# Reading a nanobody interface, one mutation at a time

Our target is an EF-Tu-like domain, a small fold of the kind found in translation elongation factors. The site is a face built mostly of strands, with loops at its edges, and our binder is a nanobody of 119 residues.

The target sequence: MAEEEVGHITHFFPKISVAVIEVTAGTLKVGETIRIKGHTSDLTQTVDSLQQEHQQVAELKTGASGGLKVKEHVREGDKVFRVLEGS

The starting nanobody: QVQLVESGGGLVQAGGSLRLSCAASGSISGLLAKGWYRQAPGKQRELVATIFRSGTIVYADSVKGRFTISRDNAKNTVYLQMNSLKPEDTAVYYCRHVLARDDPLYYYWGQGTQVTVSS

Folding the sequences together gives this model.
Amino acid sequence: MAEEEVGHITHFFPKISVAVIEVTAGTLKVGETIRIKGHTSDLTQTVDSLQQEHQQVAELKTGASGGLKVKEHVREGDKVFRVLEGS
Amino acid sequence: QVQLVESGGGLVQAGGSLRLSCAASGSISGLLAKGWYRQAPGKQRELVATIFRSGTIVYADSVKGRFTISRDNAKNTVYLQMNSLKPEDTAVYYCRHVLARDDPLYYYWGQGTQVTVSS
């Protein structure tokens, strides 16, 4: 799979299954496929929703911290990749 | 409950330098990121620099090599050193903190400080 690292997980809210992502490169958009990888995590999913400043947003740009709905438990330090063509 | 106060703005000639400060009061428990944004008249607010809790720093391309973000945790203060200033850096500069609280993120913004760079 071709992948581009876009950021990492810095916090996880288990009650609502929302991870906090810090975007360190590129832009993360609703509708994209992402992969979250860490020591205990390897999760591929579509980005169904993103939140910033208590609002749903279509994207998170480089330097943003935002909420990302995730299907499974993820951990601080897990890396987040955009999955590119052929995935 | 968190209040952010920017200082250090002003009028400066092109090529000059300014150092912005942002002091935080109130509880900063759960702090994930500190940063600076700016907004010029008629433009959208844009990232200048962010320092994440991990220590990772991100700069906007337009300021790389000229601006430096730093922090003093003992004073709950974040700084932006702005060197080699250009007229296009003229904007209101805002401090922003992101905190993780119980079940939501909170975003706190300062009131802004004006930076004007004359040619």
């Amino acid at each position: 799979m071709a992948e581009e690292e876009v950021g990492h997980i810095t916090h996880f809210f288990p009650k609502i299954s929302v991870a906090v992502i810090e975007v360190t490169a590129g832009t993360l958009k609703v509708g994209e496929t992402i992969r979250i990888k860490g020591h205990t995590s390897d999760l591929t999913q579509t980005v169904d929703s993103l939140q910033q400043e208590h609002q749903q947003v279509a994207e998170l740009k480089t330097g943003a911290s935002g909420g990302l709905k995730v299907k499974e438990h993820v951990r601080e330090g897990d890396k987040v990749f955009r999955v590119l063509e052929g995935s | 409950q968190v209040q952010l106060v920017e200082s250090g703005g002003g009028l400066v000639q092109a090529g000059g330098s300014l150092r912005l400060s942002c002091a935080a009061s109130g509880s900063i428990s759960g702090l994930l990121a500190k940063g600076w944004y700016r907004q010029a008249p008629g433009k959208q607010r844009e990232l200048v620099a962010t320092i994440f809790r991990s220590g990772t720093i991100v700069y906007a391309d337009s300021v790389k090599g000229r601006f430096t973000i730093s922090r003093d945790n003992a004073k709950n203060t974040v700084y932006l050193q702005m060197n080699s200033l250009k007229p296009e850096d003229t904007a209101v500069y805002y401090c922003r903190h992101v905190l993780a609280r119980d079940d939501p993120l909170y975003y706190y913004w300062g009131q802004g400080t004006q930076v004007t760079v004359s040619s």

We number sequentially along each chain, without an antibody numbering scheme. Every structure and binding effect here is a model's prediction, not an experimental result.

At the outset, the nanobody's CDR1 meets target T10 and V20, while CDR2 reaches target T10, E22, G63 and E76. CDR3 stretches from target H11, F13 and K15 across to Q52, E53 and S65. Each round mutates the nanobody's best design so far, which we call the incumbent.

## Round 1: T50L

T50L may render the nanobody less potent at binding the target than the starting design, by our prediction. In CDR2, T50 hydrogen-bonds to the backbone of target G63. Leucine is larger and has no hydroxyl, and the variant has no reliable pose. Either difference could matter, and we keep threonine.

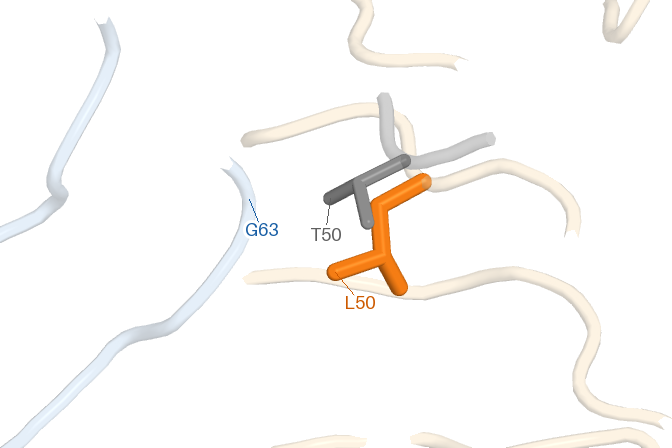
T50L beside target G63, with the old side chain in gray, the new one in orange and the target in blue. The close-ups each come from a single predicted structure, whose polar contacts are dashed; the text goes by what most predictions agree on, which may be fewer bonds.

## Round 2: L105N

L105N appears detrimental to predicted binding. L105, in CDR3, rests against target F13, V20 and G66, while its backbone hydrogen-bonds to target H54. With asparagine, the model settles on no convincing complex. A polar amide is presumably a poor match for that greasy patch.

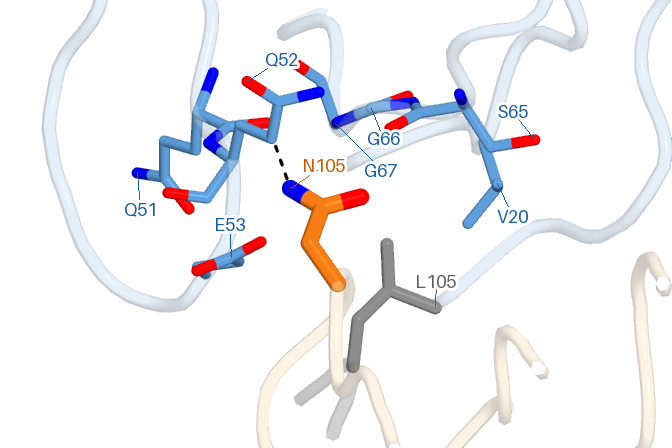
L105N, with target V20, S65, G66 and the Q51 to E53 stretch.

## Round 3: S54L

S54L probably improves binding, according to the model. Serine at this CDR2 position only grazes target H8, whereas leucine lies against both H8 and E76. Next door, the binder's R53 gains a hydrogen bond to target T10. The longer side chain seems to cover surface that serine leaves open, and S54L becomes the incumbent.

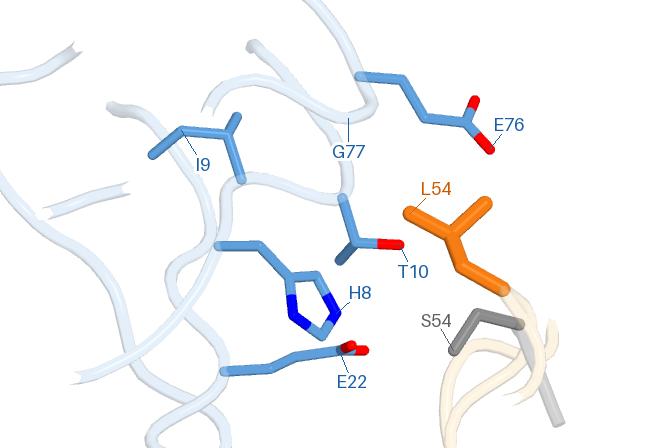
S54L among target H8, T10, E22 and E76.

## Round 4: F52Y

For F52Y, we compute weaker binding to the target. F52, in CDR2, touches target H8, E22, T24 and G63. Tyrosine keeps most of that contact and adds hydrogen bonds to the backbone of target V23 and G63. On paper that looks like a gain, so the contacts don't explain the result. Phenylalanine stays.

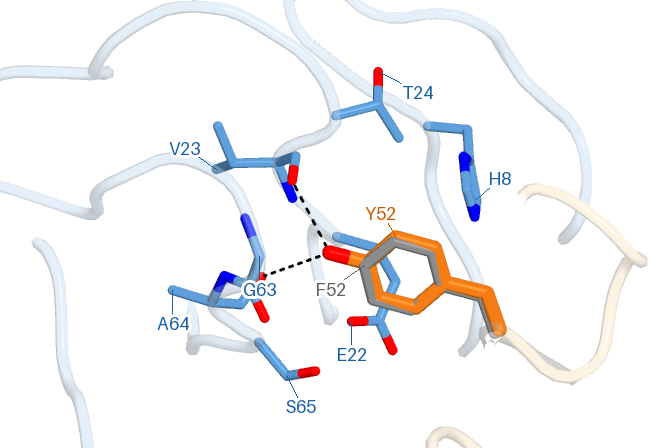
F52Y, with target H8, E22, V23, T24 and G63.

## Round 5: L105H

L105H may leave the nanobody far less potent than the incumbent, the model suggests. Here the binder's leucine sits against target V20 and G66, and histidine yields no dependable pose. Both polar replacements fare worse than leucine, so we can infer a preference for a nonpolar side chain.

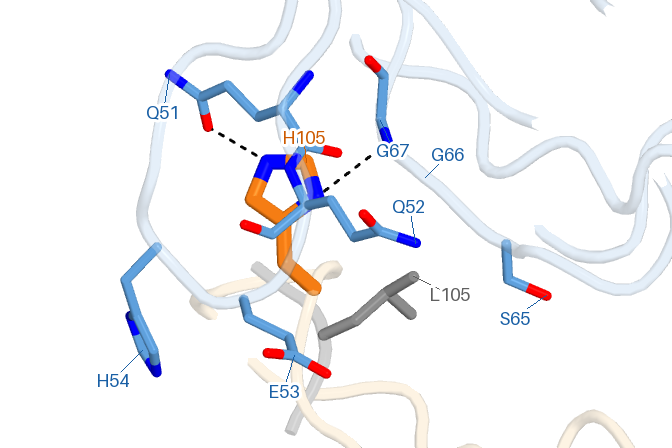
L105H near target Q52, E53, H54 and G66.

## Round 6: T50Y

T50Y appears highly detrimental to modelled binding. In this incumbent, the binder's T50 makes only glancing contact with target G63, yet the tyrosine variant cannot be placed with confidence. Taken with T50L, this suggests there is little room for bulk.

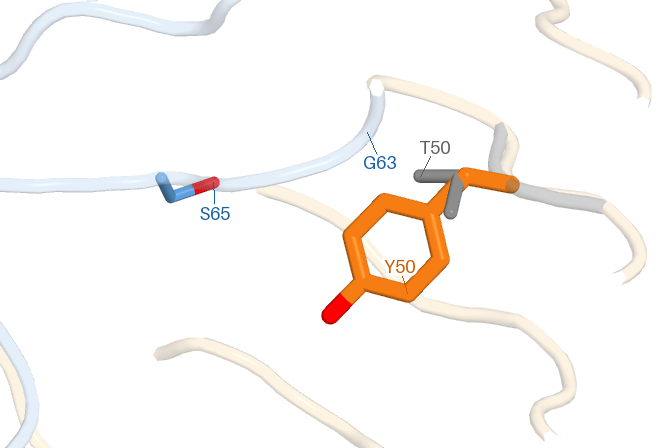
T50Y laid onto the earlier design's pose, beside target G63 and S65.

## Round 7: V98Y

V98Y probably impairs binding severely, going by the prediction. V98, in CDR3, nestles against target S65, and with tyrosine no credible arrangement emerges. A compact branched side chain may fit where a long aromatic one cannot, so valine remains.

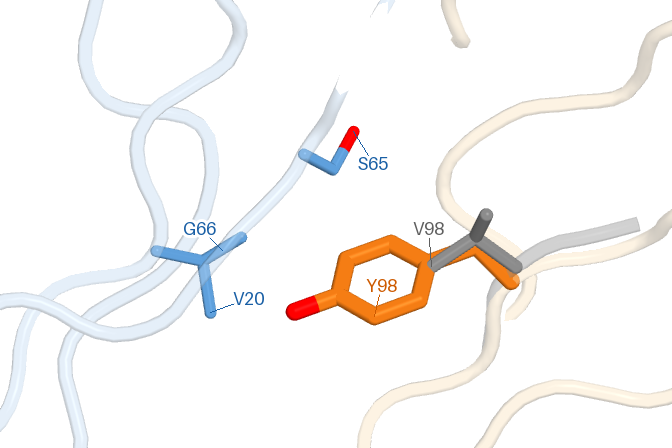
V98Y, with target V20, S65 and G66.

## Round 8: Y107L

Y107L gives weaker computed binding. Y107, in CDR3, lies along target Q52 and E53 and hydrogen-bonds to the backbone of target S65. Leucine removes both the flat ring and the hydroxyl, and the pose becomes uncertain. This mutation alone can't tell us which loss matters.

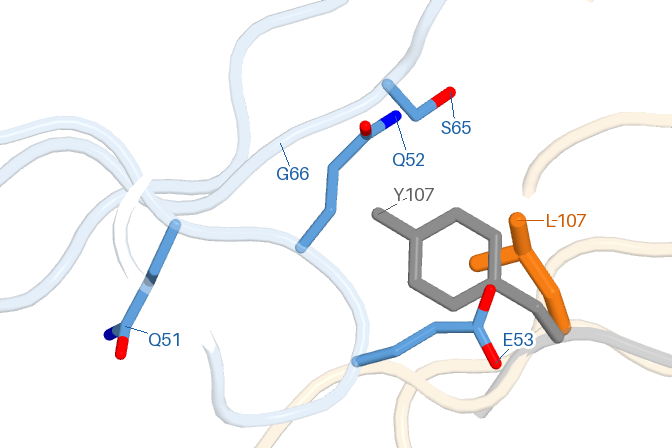
Y107L, with target Q52, E53 and S65.

## Round 9: Y107F

Y107F may also make the nanobody less potent than the incumbent, as modelled. Phenylalanine preserves the contact with target Q52 and E53 but cannot hydrogen-bond to S65. Elsewhere, the binder's R53 loses a hydrogen bond to target T10. The ring seems sufficient to hold a pose, with the hydroxyl adding something of its own. We keep tyrosine.

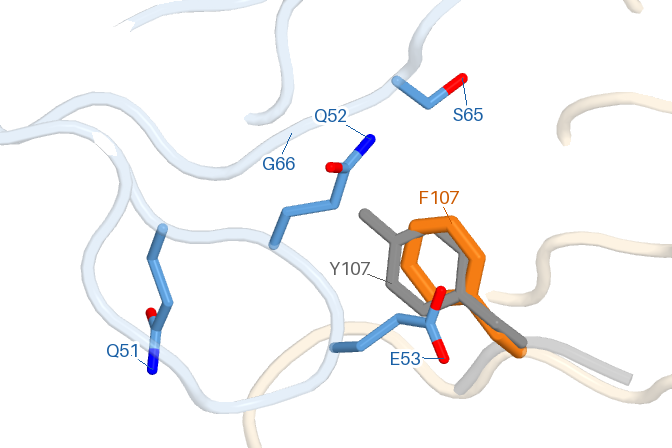
Y107F beside target Q52, E53 and S65.

## Round 10: F52D

F52D appears strongly beneficial to predicted binding. We give up the ring's broad contact with target H8, E22, T24 and G63. In exchange, aspartate hydrogen-bonds to H8 and still touches E22, although that puts like charges close together.

The surroundings shift too. The binder's T50 settles against target G63, and its R53 trades hydrogen bonds to target T10 for close contact with T10 and E76. Binder L32 loses touch with T10.

A short polar side chain may suit this polar patch better than either aromatic ring, though we can't separate the new bond from the rearrangement. S54L/F52D is now the incumbent.

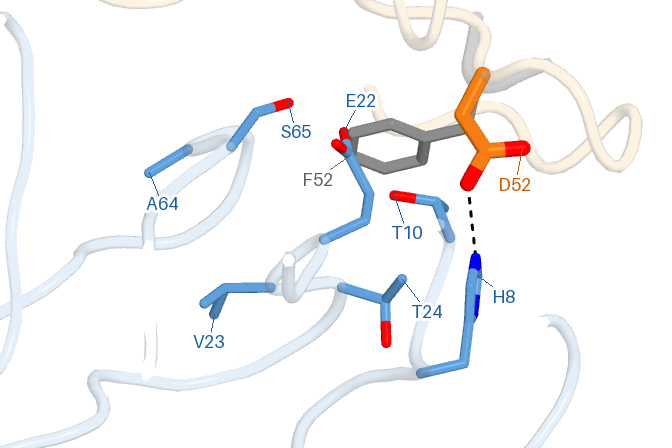
F52D among target H8, T10, E22 and T24.

## Round 11: T50S

T50S probably impairs binding, by the model's account. The binder's threonine now sits snugly against target G63, while serine merely brushes G63 and E22. In CDR3, P104 picks up target F13 and I16 as L105 lets go of F13. Serine keeps the hydroxyl, so threonine's methyl group seems to matter. Larger and smaller replacements alike fall short.

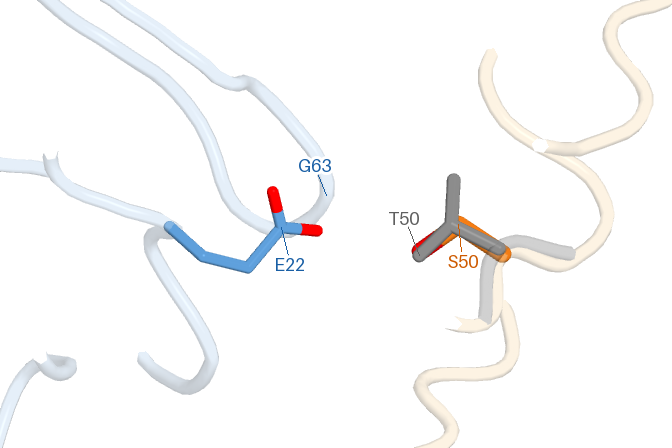
T50S, with target E22 and G63.

## Round 12: L54P

The computation for L54P gives much weaker binding. The binder's leucine covers target H8 and E76, and the proline variant finds no trustworthy pose. Proline has less reach and constrains the backbone, so it may both forfeit those contacts and distort CDR2.

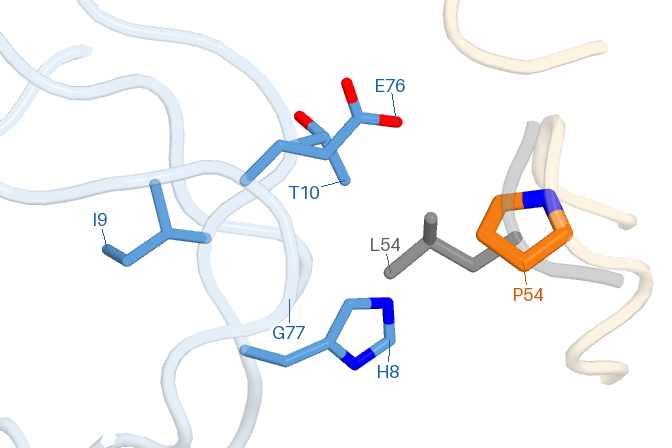
L54P near target H8, T10 and E76.

## Round 13: A33N

A33N may render the nanobody more potent than the incumbent, in our prediction. Alanine at this CDR1 position scarcely reaches target E22 and S65. Asparagine hydrogen-bonds to both and rests against E22. Meanwhile, the binder's T50 loses its close contact with target G63, and its D52 no longer has the close like-charge approach to E22.

An amide can donate and accept hydrogen bonds, which plausibly suits a carboxylate and a hydroxyl side by side. Easing the repulsion may help as well. We carry S54L/F52D/A33N forward.

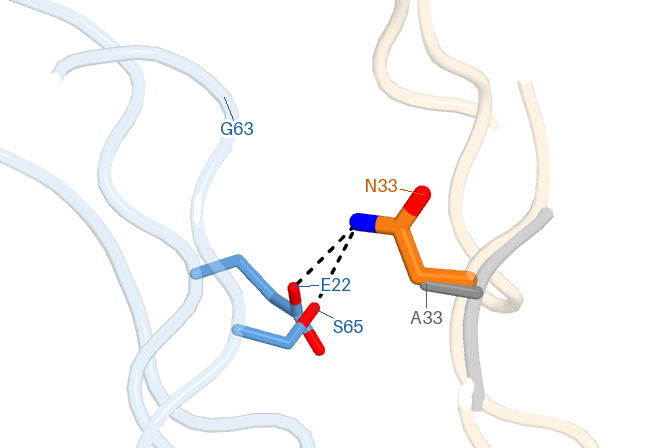
A33N, with target E22, G63 and S65.

## Round 14: Y107R

Y107R appears very damaging to computed binding. We might expect arginine to pair with target E53, but the model offers no firm pose. The binder gives up tyrosine's fit along target Q52 and E53 and its bond to the S65 backbone. A flexible, charged side chain apparently cannot substitute for that ring and hydroxyl.

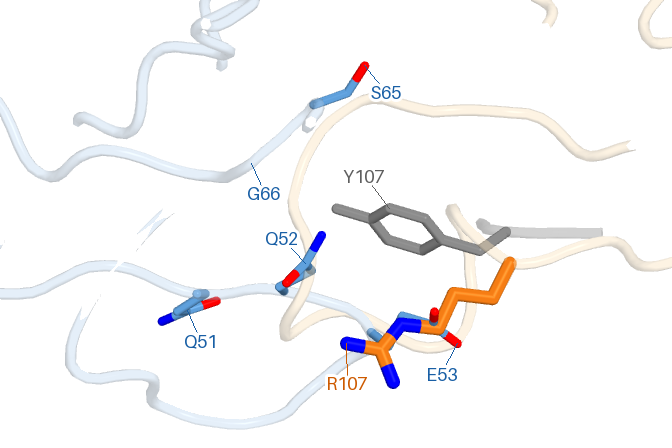
Y107R laid onto the earlier design's pose, near target Q52, E53 and S65.

## Round 15: Y106H

Y106H probably makes little or no difference to predicted binding. This CDR3 position lies between L105 and Y107, which both engage the target, yet neither tyrosine nor histidine makes a lasting contact here. That likely explains the indifference, and the incumbent stands.

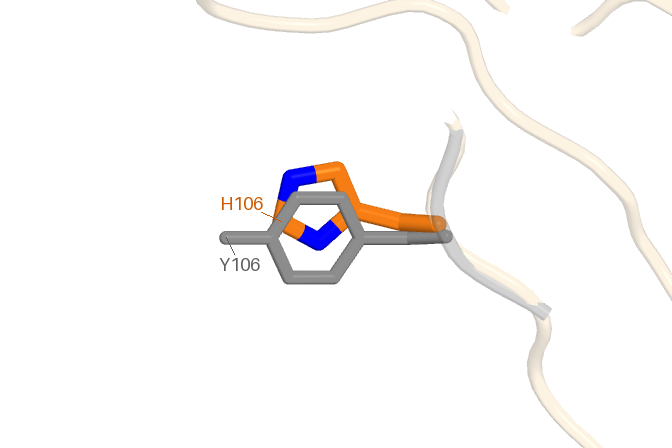
Y106H, with no target residue close enough to be drawn.

## Round 16: R96I

For R96I, we compute far weaker binding. At the base of CDR3, R96 hydrogen-bonds to the backbone of target G63. Isoleucine is shorter and has no side-chain donor, and the complex is no longer placed reliably. Arginine's reach and polar tip seem important, although it might also support the nanobody's own structure.

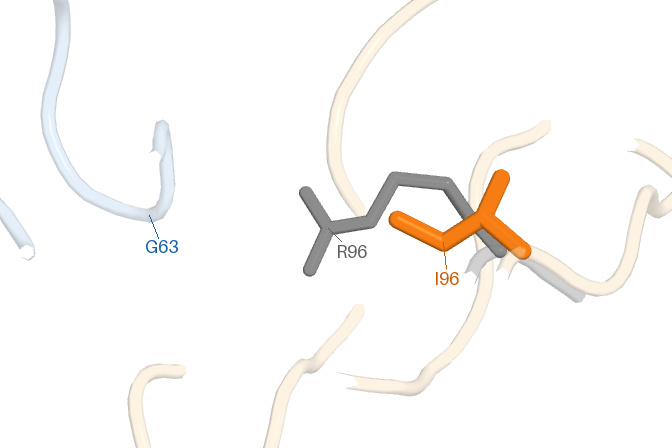
R96I beside target G63.

## Round 17: L54N

L54N may make the nanobody much less potent than the incumbent, the model indicates. The binder's leucine now contacts target H8, T10 and E76, while asparagine only skims H8 and T10. Binder R53 gains a hydrogen bond to the T10 backbone, evidently without making up the loss. With serine and proline also behind leucine, this position seems to reward nonpolar reach.

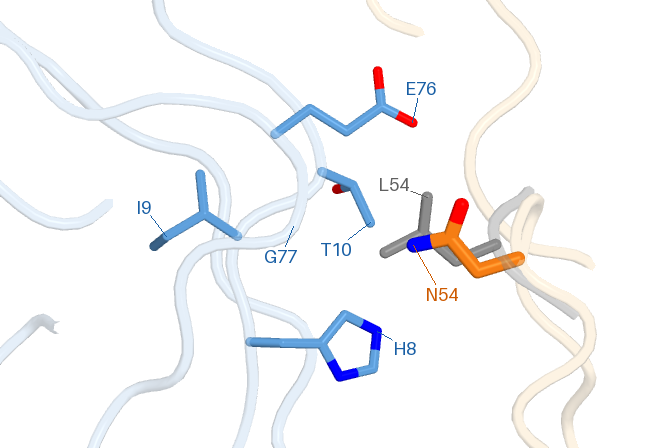
L54N among target H8, T10 and E76.

## Round 18: D52F

D52F appears sharply detrimental to modelled binding. Restoring the original phenylalanine removes the binder's aspartate, which hydrogen-bonds to target H8 and touches E22, and it leaves no well-defined pose. The ring does have a pose in earlier designs, so perhaps it fits even less well with N33 present. Either way, the result agrees with round 10.

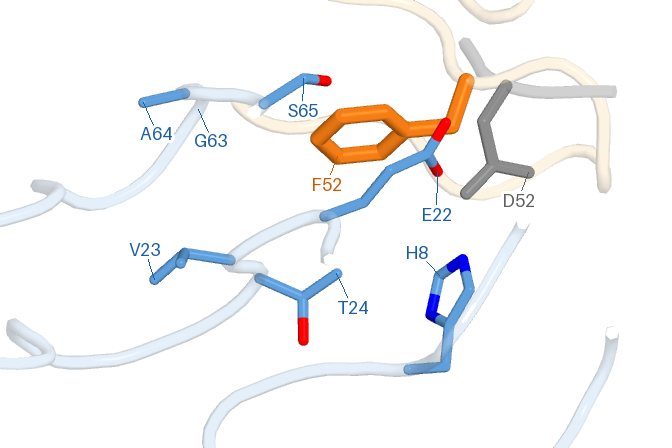
D52F, with target H8, E22, T24 and G63.

## Round 19: D103V

D103V probably impairs binding greatly, according to the prediction. In the starting design, this CDR3 aspartate forms a salt bridge with target K15. In the incumbent it only grazes target F13, as does valine, so the direct contacts don't explain the drop.

The changes lie elsewhere. Framework Y37 loses its hydrogen bond to the target G63 backbone, framework L47 leaves target T62, and binder D52 again crowds the like charge of target E22. Aspartate may help shape CDR3 and thereby seat the whole nanobody. We keep it.

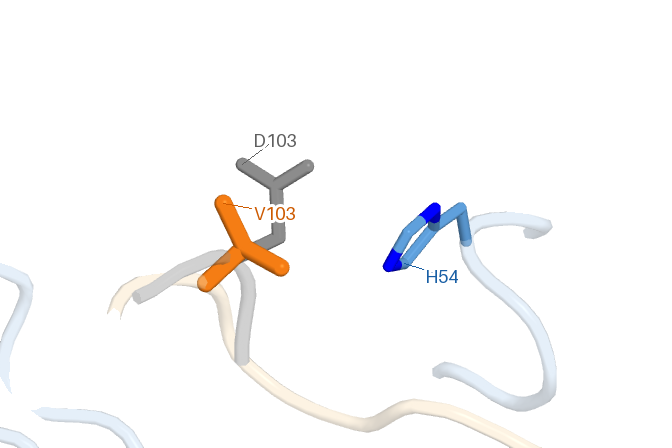
D103V, with target H54.

## What this target wants from a binder

Our best design overall is A33N/F52D/S54L. Its predicted binding is far better than the starting design's, and the model is confident in its interface.

The final sequence: QVQLVESGGGLVQAGGSLRLSCAASGSISGLLNKGWYRQAPGKQRELVATIDRLGTIVYADSVKGRFTISRDNAKNTVYLQMNSLKPEDTAVYYCRHVLARDDPLYYYWGQGTQVTVSS

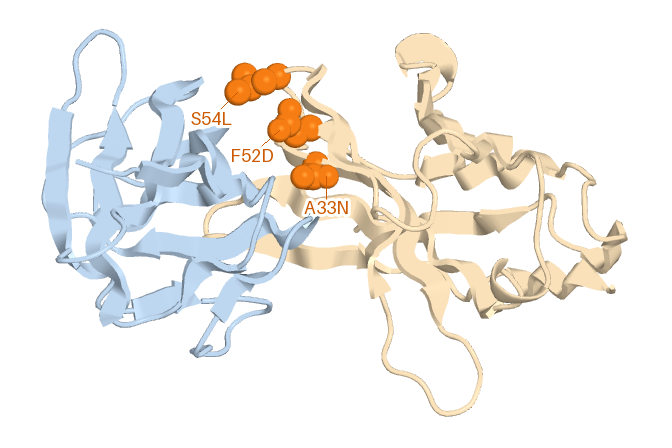
The final complex, with the target in pale blue, the nanobody in pale orange and the side chains that differ from the start as orange spheres.

Around target H8, E22 and S65, the predictions favor short polar side chains, with binder D52 bonding to H8 and N33 to E22 and S65. Beside them, they favor leucine at binder position 54 to cover target H8, T10 and E76. Binder R53 forms a salt bridge with E76, though no round tests it directly.

Across the rest of the site, they favor what the nanobody already has. Its nonpolar L105 meets target V20 and G66, and its compact V98 meets S65. Its Y107 offers a ring to target Q52 and E53 and a hydroxyl to the S65 backbone, while its R96 reaches the backbone of G63. Binder T50 and D103 are worth keeping despite their modest contacts, whereas position 106 tolerates histidine.

On the binder, the predictions argue against added bulk at 50 and 98, aromatic rings at 52, polar residues at 105, and small, polar or proline residues at 54. They also caution us against judging a mutation by its hydrogen bonds alone, because the favored designs depend on how the whole surface fits.